# Design review: a nanobody against dihydrodipicolinate reductase

The surface under review, on dihydrodipicolinate reductase from Roseobacteraceae, is a patch of strands and neighbouring loops. The strands present an arginine, a tyrosine and two glutamates among smaller side chains, while the loops add hydrophobic and acidic groups.

Target sequence: MRLCRALMPLVLLLCGPVSAQTQLSPEEFMDHAAGRTLTFESLGTGRLVGIEEFLSRQRTVWARSDGSCTYGEVTLTDSQVCFRYEDQWGVNHCWTPYEVDGTIIVVSPGGSRQRVSRITDQPVACYDPPMS

Starting nanobody: EVKLVESGGGLVQPGGSLRLSCAASGGIGSLALVGWYRQTPGKQRDLVADIFSNGNKIYGDSVKGRFTISRDNTKNTVYLQMNSLKPEDTAVYYCARLDRVPTGGGYRYADYWGQGTQVTVSS

Structure prediction before any mutation:
Amino acid sequence: MRLCRALMPLVLLLCGPVSAQTQLSPEEFMDHAAGRTLTFESLGTGRLVGIEEFLSRQRTVWARSDGSCTYGEVTLTDSQVCFRYEDQWGVNHCWTPYEVDGTIIVVSPGGSRQRVSRITDQPVACYDPPMS
Amino acid sequence: EVKLVESGGGLVQPGGSLRLSCAASGGIGSLALVGWYRQTPGKQRDLVADIFSNGNKIYGDSVKGRFTISRDNTKNTVYLQMNSLKPEDTAVYYCARLDRVPTGGGYRYADYWGQGTQVTVSS
Repeated sequence: MRLCRALMPLVLLLCGPVSAQTQLSPEEFMDHAAGRTLTFESLGTGRLVGIEEFLSRQRTVWARSDGSCTYGEVTLTDSQVCFRYEDQWGVNHCWTPYEVDGTIIVVSPGGSRQRVSRITDQPVACYDPPMS
Repeated sequence: EVKLVESGGGLVQPGGSLRLSCAASGGIGSLALVGWYRQTPGKQRDLVADIFSNGNKIYGDSVKGRFTISRDNTKNTVYLQMNSLKPEDTAVYYCARLDRVPTGGGYRYADYWGQGTQVTVSS
């Protein structure tokens, strides 16, 4: 507590545990996402993780960097948005959403962080893997 | 455009059975998946069951072992057999279909939803 008081006269942003970060409810995240296409980038590296089209509040299409797609289902907990994909149905990917300076950030239980770098109304483009 | 026609909803006593049907017609594309969601007032839609183009099936946790999804490809129809019904299964049941639609050089997905059919489980 005393460390926050020592910093208040000069920089107000130093007083909070994550001073620029506001947790979104899962429902608030879905209000931004449903009917739209979101680009996710790794916060640490800036690399494209993938592009997710939210067909509705329940269904998604996930496009990988190679252009291949898989189908996703969305479920909500009290605090997280969870995704399960057809090609890895046994894995449930849950994320706690935040808004940081107008940008949506998602955080996994393991501490992985991604940012939503783009939101569009365009459907995701999908391509078959280069096998044939 | 795809048109989805749901049938089979109604009133049933606890422990009873119902069979829902969803027939697809119109500009049907290449199926990716089709299935059922349900919604009670004030809640989000929940997955009940999906069947994928490869035949894989997925069930919501609360219906696993009691409900069975199946598909007749020749009729473009999906079925949900609901056994051992409970009052908690009371909801509007929506048919939902996802198709692959060719585009220049690739494809996109098109999502279709039925209007819903009421299932009521009460004595």

The strands contribute target E53, R59, V61, C69 to Y71 and E73, and the loops contribute L55, S56, Q58, E86, W89 and P123 to D128. Numbering runs sequentially along each chain, without an antibody scheme. All structures and outcomes here are computed predictions, not assay measurements.

Each variant makes replacements in the template, the best nanobody so far. The first template is the starting design, which cannot be placed reliably on the target.

## 1. Positions 54, 107 and 111

The variant combining N54->E in CDR2 with Y107->M and D111->I in CDR3 is predicted to bind worse. It adds one acid, removes another and gives up an aromatic ring. Neither design has a dependable pose, so contacts cannot explain the loss.

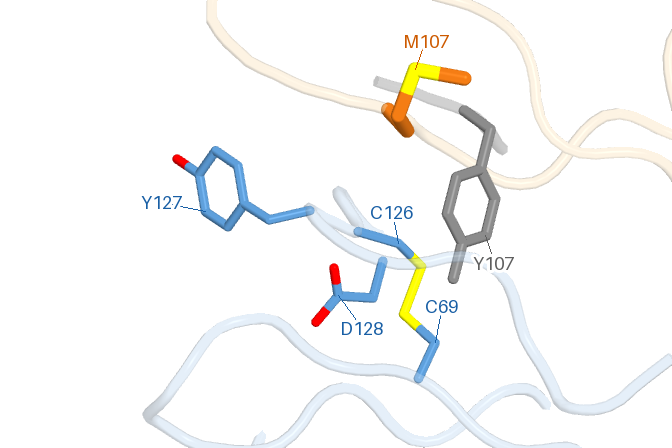
Y107->M, with the old side chain in gray, the new one in orange, and target C69, C126, Y127 and D128 in blue. The close-ups each come from a single predicted structure, whose polar contacts are dashed; the text goes by what most predictions agree on, which may be fewer bonds.

## 2. Position 58

Predicted affinity after I58->T in CDR2 stands below that of the template. Threonine keeps the branching but is smaller and polar. Lost hydrophobic surface may matter, though the placement is too uncertain to tell.

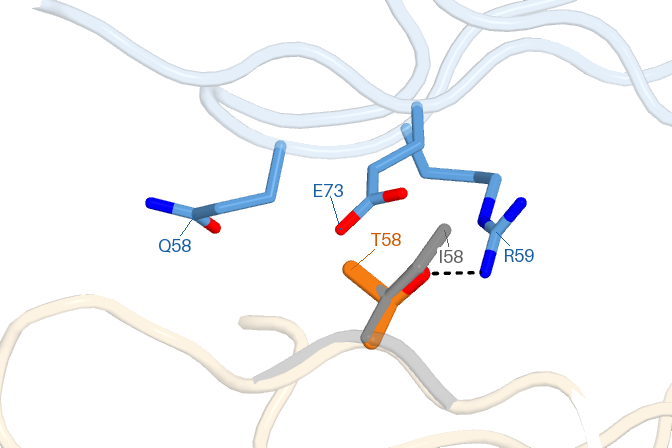
I58->T near target Q58, R59 and E73, with the old binder laid onto the new pose.

## 3. Positions 58, 98 and 111

Engineered into the template, I58->Y in CDR2 with L98->F and D111->Y in CDR3 loosens modelled binding. The added aromatic rings yield no settled pose, and their individual effects cannot be separated.

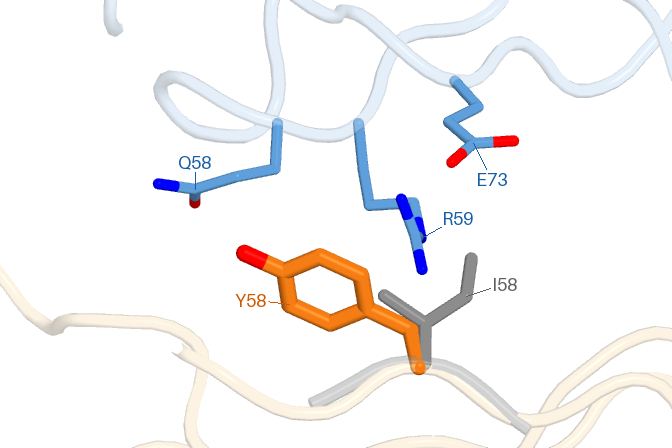
I58->Y near target Q58, R59 and E73, with the old binder superposed on the new pose.

## 4. Position 33

For the L33->E variant, the computed interface is weaker. A hydrophobic CDR1 side chain becomes an acid, but there are no trustworthy contacts to interpret.

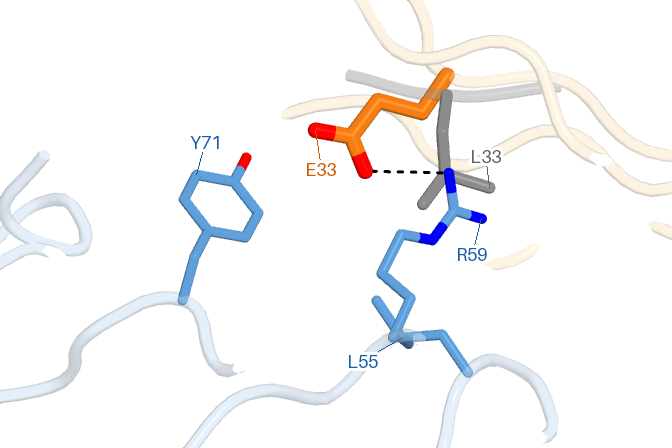
L33->E near target L55, R59 and Y71, with the old binder overlaid on the new pose.

## 5. Position 96

Expected affinity after A96->I stands about level with the template's. Extra bulk at the base of CDR3 seems tolerated, but the placement stays unresolved and alanine is retained.

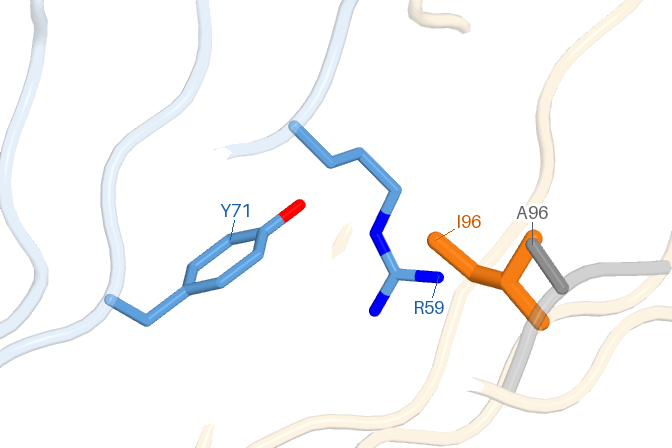
A96->I, shown with target R59 and Y71.

## 6. Position 111

Introducing D111->S into CDR3 loosens predicted binding. Every variant so far that removes this aspartate fares worse, and this one isolates the change. The acid may support the loop's shape, though no reliable structure shows it.

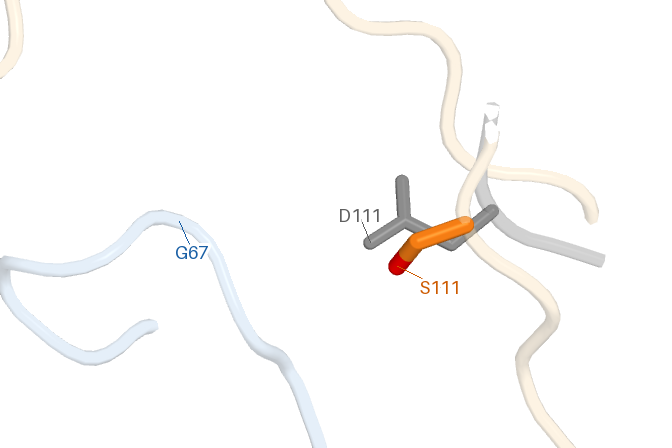
D111->S and target G67, with the old binder laid onto the new pose.

## 7. Positions 34, 100 and 107

With V34->W in CDR1 and R100->A and Y107->W in CDR3, the nanobody is predicted to bind worse. Two bulky rings arrive and a positive charge leaves, without a credible pose to indicate which matters.

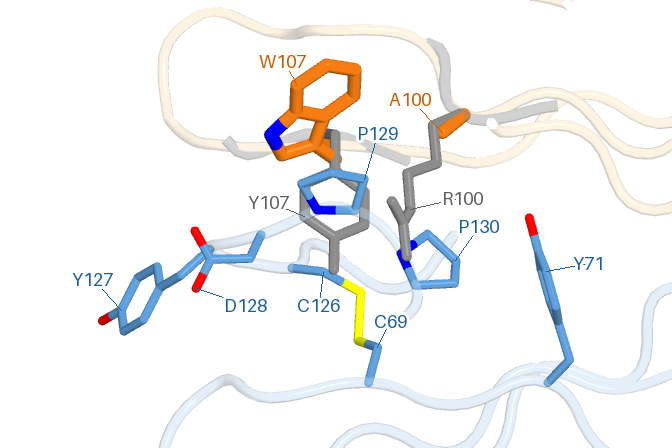
Y107->W and R100->A, shown with target C69, Y71 and C126 to P130.

## 8. Position 98

Computed affinity after L98->F alone falls below the template's. This CDR3 position seems to prefer leucine to a larger, flat ring, for reasons the uncertain placement leaves open.

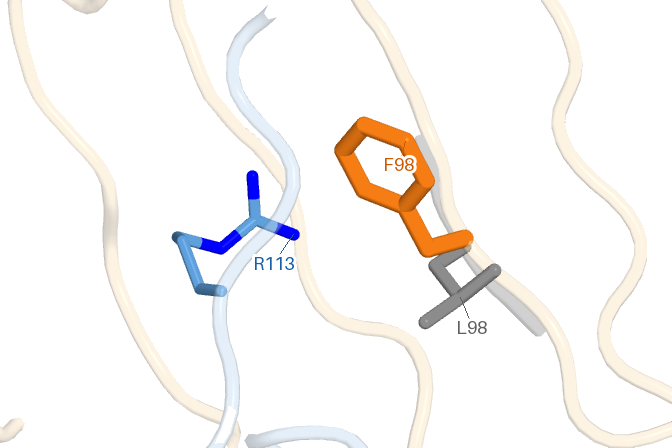
L98->F and target R113, with the old binder superposed on the new pose.

## 9. Positions 97, 98 and 109

Built into CDR3, R97->D, L98->F and Y109->L weaken modelled binding. Phenylalanine is already unfavorable alone, but the charge reversal and lost tyrosine may also contribute. No firm pose emerges, and the starting design remains the template.

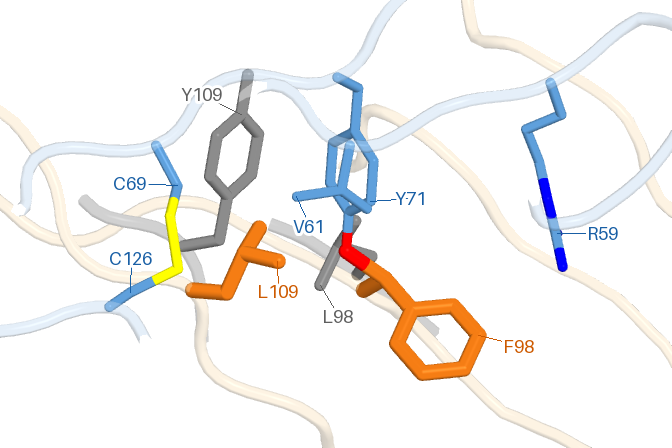
Y109->L and L98->F with target R59, V61, C69, Y71 and C126, the old binder overlaid on the new pose.

## 10. Positions 52, 105 and 106

The variant carrying F52->L in CDR2 with G105->L and G106->F in CDR3 is predicted to bind better, and it becomes the template.

The nanobody now has a defined pose. Its L52 rests against target R59 and Y71, and its F106 lies along target A125, C126 and Y127, while L105 finds no consistent partner. Leucine may fit the strands better than phenylalanine, and replacing two glycines may stiffen CDR3, but the gain belongs to the set.

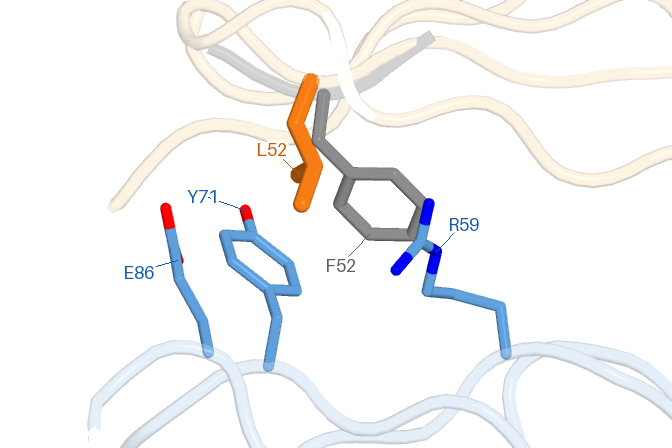
F52->L near target R59, Y71 and E86, with the old binder laid onto the new pose.

## 11. Positions 50, 100 and 105

Predicted affinity after D50->W in CDR2, with R100->H and L105->Y in CDR3, stands far below the template's.

In the template, binder D50 forms a salt bridge with target R59, binder R100 grazes target D128, and L105 has no lasting contact. The variant loses its defined pose. Exchanging the arginine's charge partner for a bulky ring is a plausible cause, though it is not tested alone.

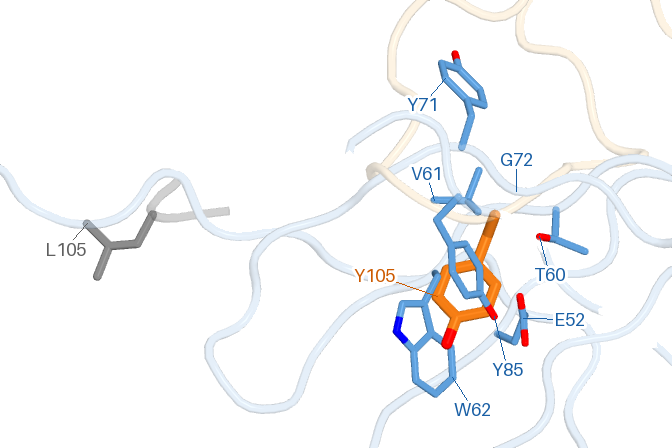
L105->Y with target residues including V61, W62, Y71 and Y85, the variant laid onto the template's pose.

## 12. Positions 50, 54 and 56

Placed together in CDR2, D50->F, N54->H and N56->D greatly loosen predicted binding.

Besides the D50 salt bridge, the template has a hydrogen bond from N54 to target E86, and its N56 brushes target R59 and W89. The variant cannot be placed reliably. Suspicion again falls on losing D50, although a new acid near target E86 could also hurt.

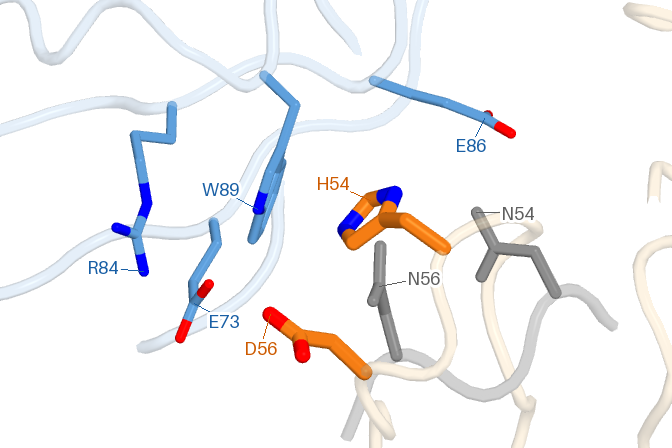
N56->D and N54->H, shown with target E73, R84, E86 and W89.

## 13. Positions 54, 108 and 110

For the variant with N54->S in CDR2 and R108->Y and A110->Y in CDR3, computed binding is far better. All three replacements enter the template.

Binder S54 keeps the hydrogen bond to target E86. Position 108 gives up its contact with target P123, and neither new tyrosine engages the target steadily. However, the pose shifts, and binder R100 gains a salt bridge with target E53 and packing against V61. Meanwhile binder F106 leaves target Y127, binder Y109 leaves target V61, and binder Y107 loses its backbone hydrogen bond to target C126. The benefit may therefore be indirect, through R100, and no single replacement can claim it.

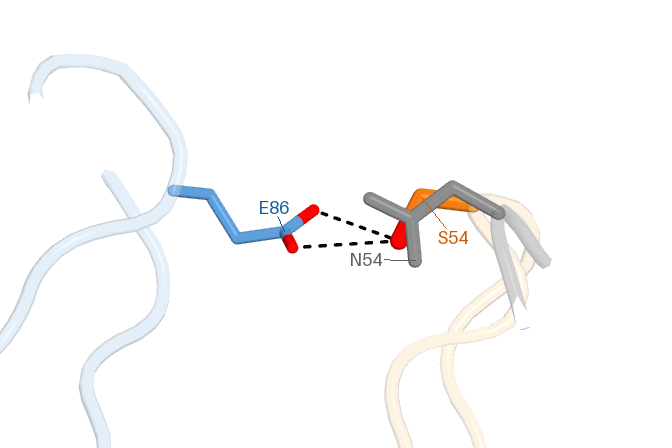
N54->S beside target E86.

## 14. Position 58

Modelled affinity after I58->D stands below that of the template, so isoleucine stays.

Binder I58 lies against target Q58, R59 and E73. Aspartate still touches Q58 and E73 and gains a salt bridge with R59, while binder L98 gains a backbone hydrogen bond to target Y71. Yet the new acid sits close to the like charge of E73. Repulsion and lost hydrophobic packing probably outweigh the gains. The earlier threonine and tyrosine variants are also consistent with an aliphatic preference here.

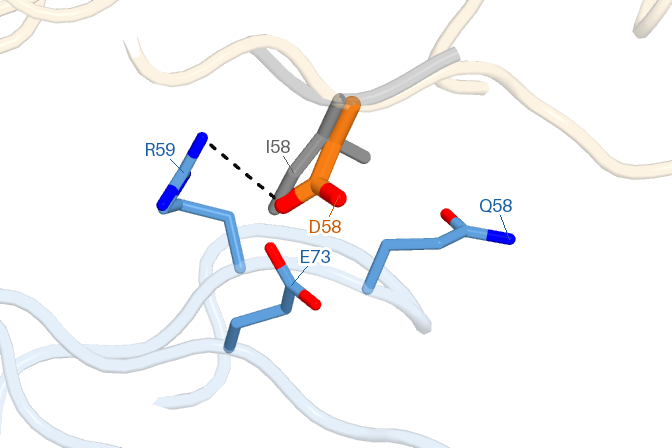
I58->D among target Q58, R59 and E73.

## 15. Positions 105, 106 and 110

Restoring three starting CDR3 residues through L105->G, F106->G and Y110->A loosens expected binding, and the template is unchanged.

None of the outgoing side chains holds a steady target contact. The glycines lightly touch target Y127, with G106 also reaching C126. Binder Y107 regains its backbone bond to target C126 and packs against Y127 and P129, but binder R100 loses target E53 and V61. The larger residues may thus help by shaping the loop that presents R100.

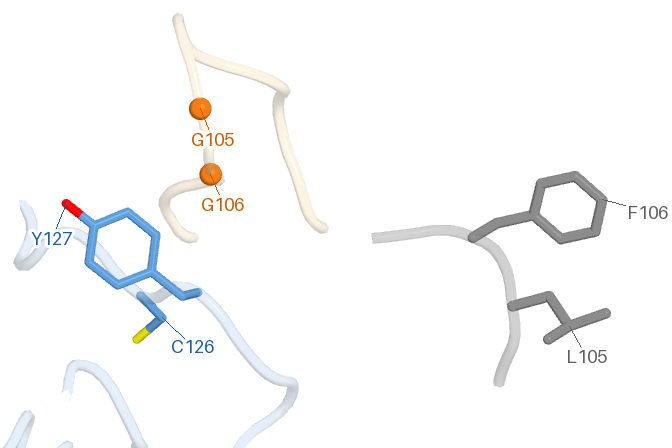
F106->G and L105->G near target C126 and Y127, with the old binder superposed on the new pose.

## 16. Positions 56, 99 and 107

With N56->Y in CDR2 and D99->M and Y107->N in CDR3, the variant is predicted to bind far worse and is set aside.

Binder N56 hydrogen bonds to target R59 and rests on W89. Tyrosine contacts target E86 and W89 but loses that bond. Binder position 99 only skims target Y71 before and after, and position 107 has no stable partner in either design. The lost bond may contribute, as may a change in CDR3 shape.

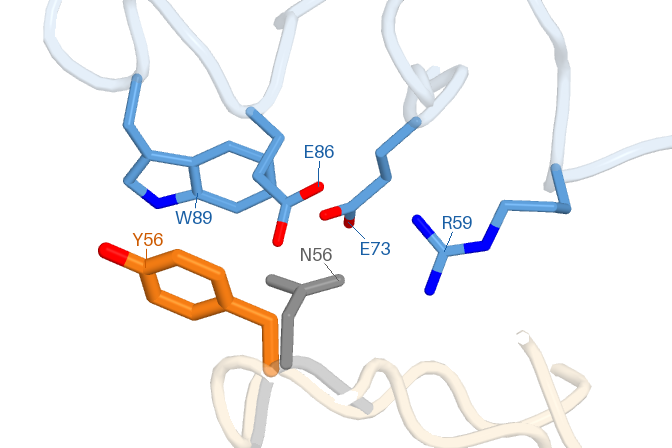
N56->Y among target R59, E73, E86 and W89.

## 17. Position 33

Predicted affinity after L33->Y in CDR1 stands above the template's, and the replacement is kept.

Tyrosine preserves leucine's packing against target R59 and Y71 and extends it to L55. Elsewhere, binder L98 gains a backbone hydrogen bond to target Y71, and binder Y109 settles against target C126. The larger ring plausibly covers this patch more fully, and a need for nonpolar surface would also fit the loss with glutamate.

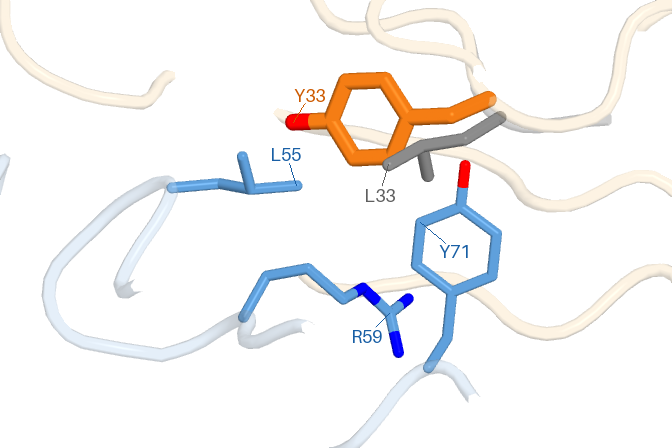
L33->Y beside target L55, R59 and Y71.

## The resulting design and the target's preferences

Variant 17 is the best overall, with a confidently modelled interface and far better predicted binding than the start. It carries L33->Y, F52->L, N54->S, G105->L, G106->F, R108->Y and A110->Y.

Final nanobody: EVKLVESGGGLVQPGGSLRLSCAASGGIGSLAYVGWYRQTPGKQRDLVADILSSGNKIYGDSVKGRFTISRDNTKNTVYLQMNSLKPEDTAVYYCARLDRVPTGLFYYYYDYWGQGTQVTVSS

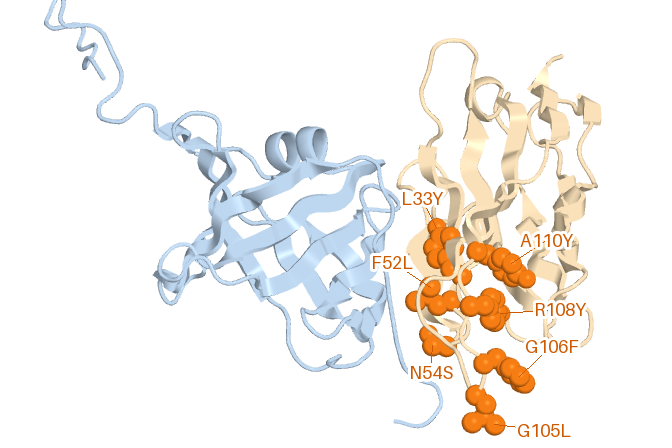
The whole final complex, with the target pale blue, the binder pale orange and side chains that differ from the start as orange spheres.

The predictions favor hydrophobic cover over target R59 and Y71, supplied by an aromatic residue at binder position 33 and leucine at 52, with isoleucine at 58 spanning target Q58, R59 and E73. Around this core they favor matched polar partners: an acid at 50 for target R59, a small neutral hydrogen bond donor at 54 for target E86, and arginine at 100 for target E53 and V61. Of these, only positions 33 and 58 are tested singly.

Unchanged residues complete the modelled interface. In the framework, Y37 hydrogen bonds to the backbone of target L55, and L47 meets target S56 and Q58. In CDR3, L98 contacts target L55, V101 covers target C69 to Y71, P102 meets target D128, and Y109 bonds to the backbone of target C126 and Y127.

The predictions disfavor acids at binder positions 33 and 58, threonine at 58, phenylalanine at 98 and loss of D111. On the weaker evidence of combined replacements, they also disfavor aromatic rings at 50, replacing N56, and trimming CDR3 side chains merely because they make no target contact.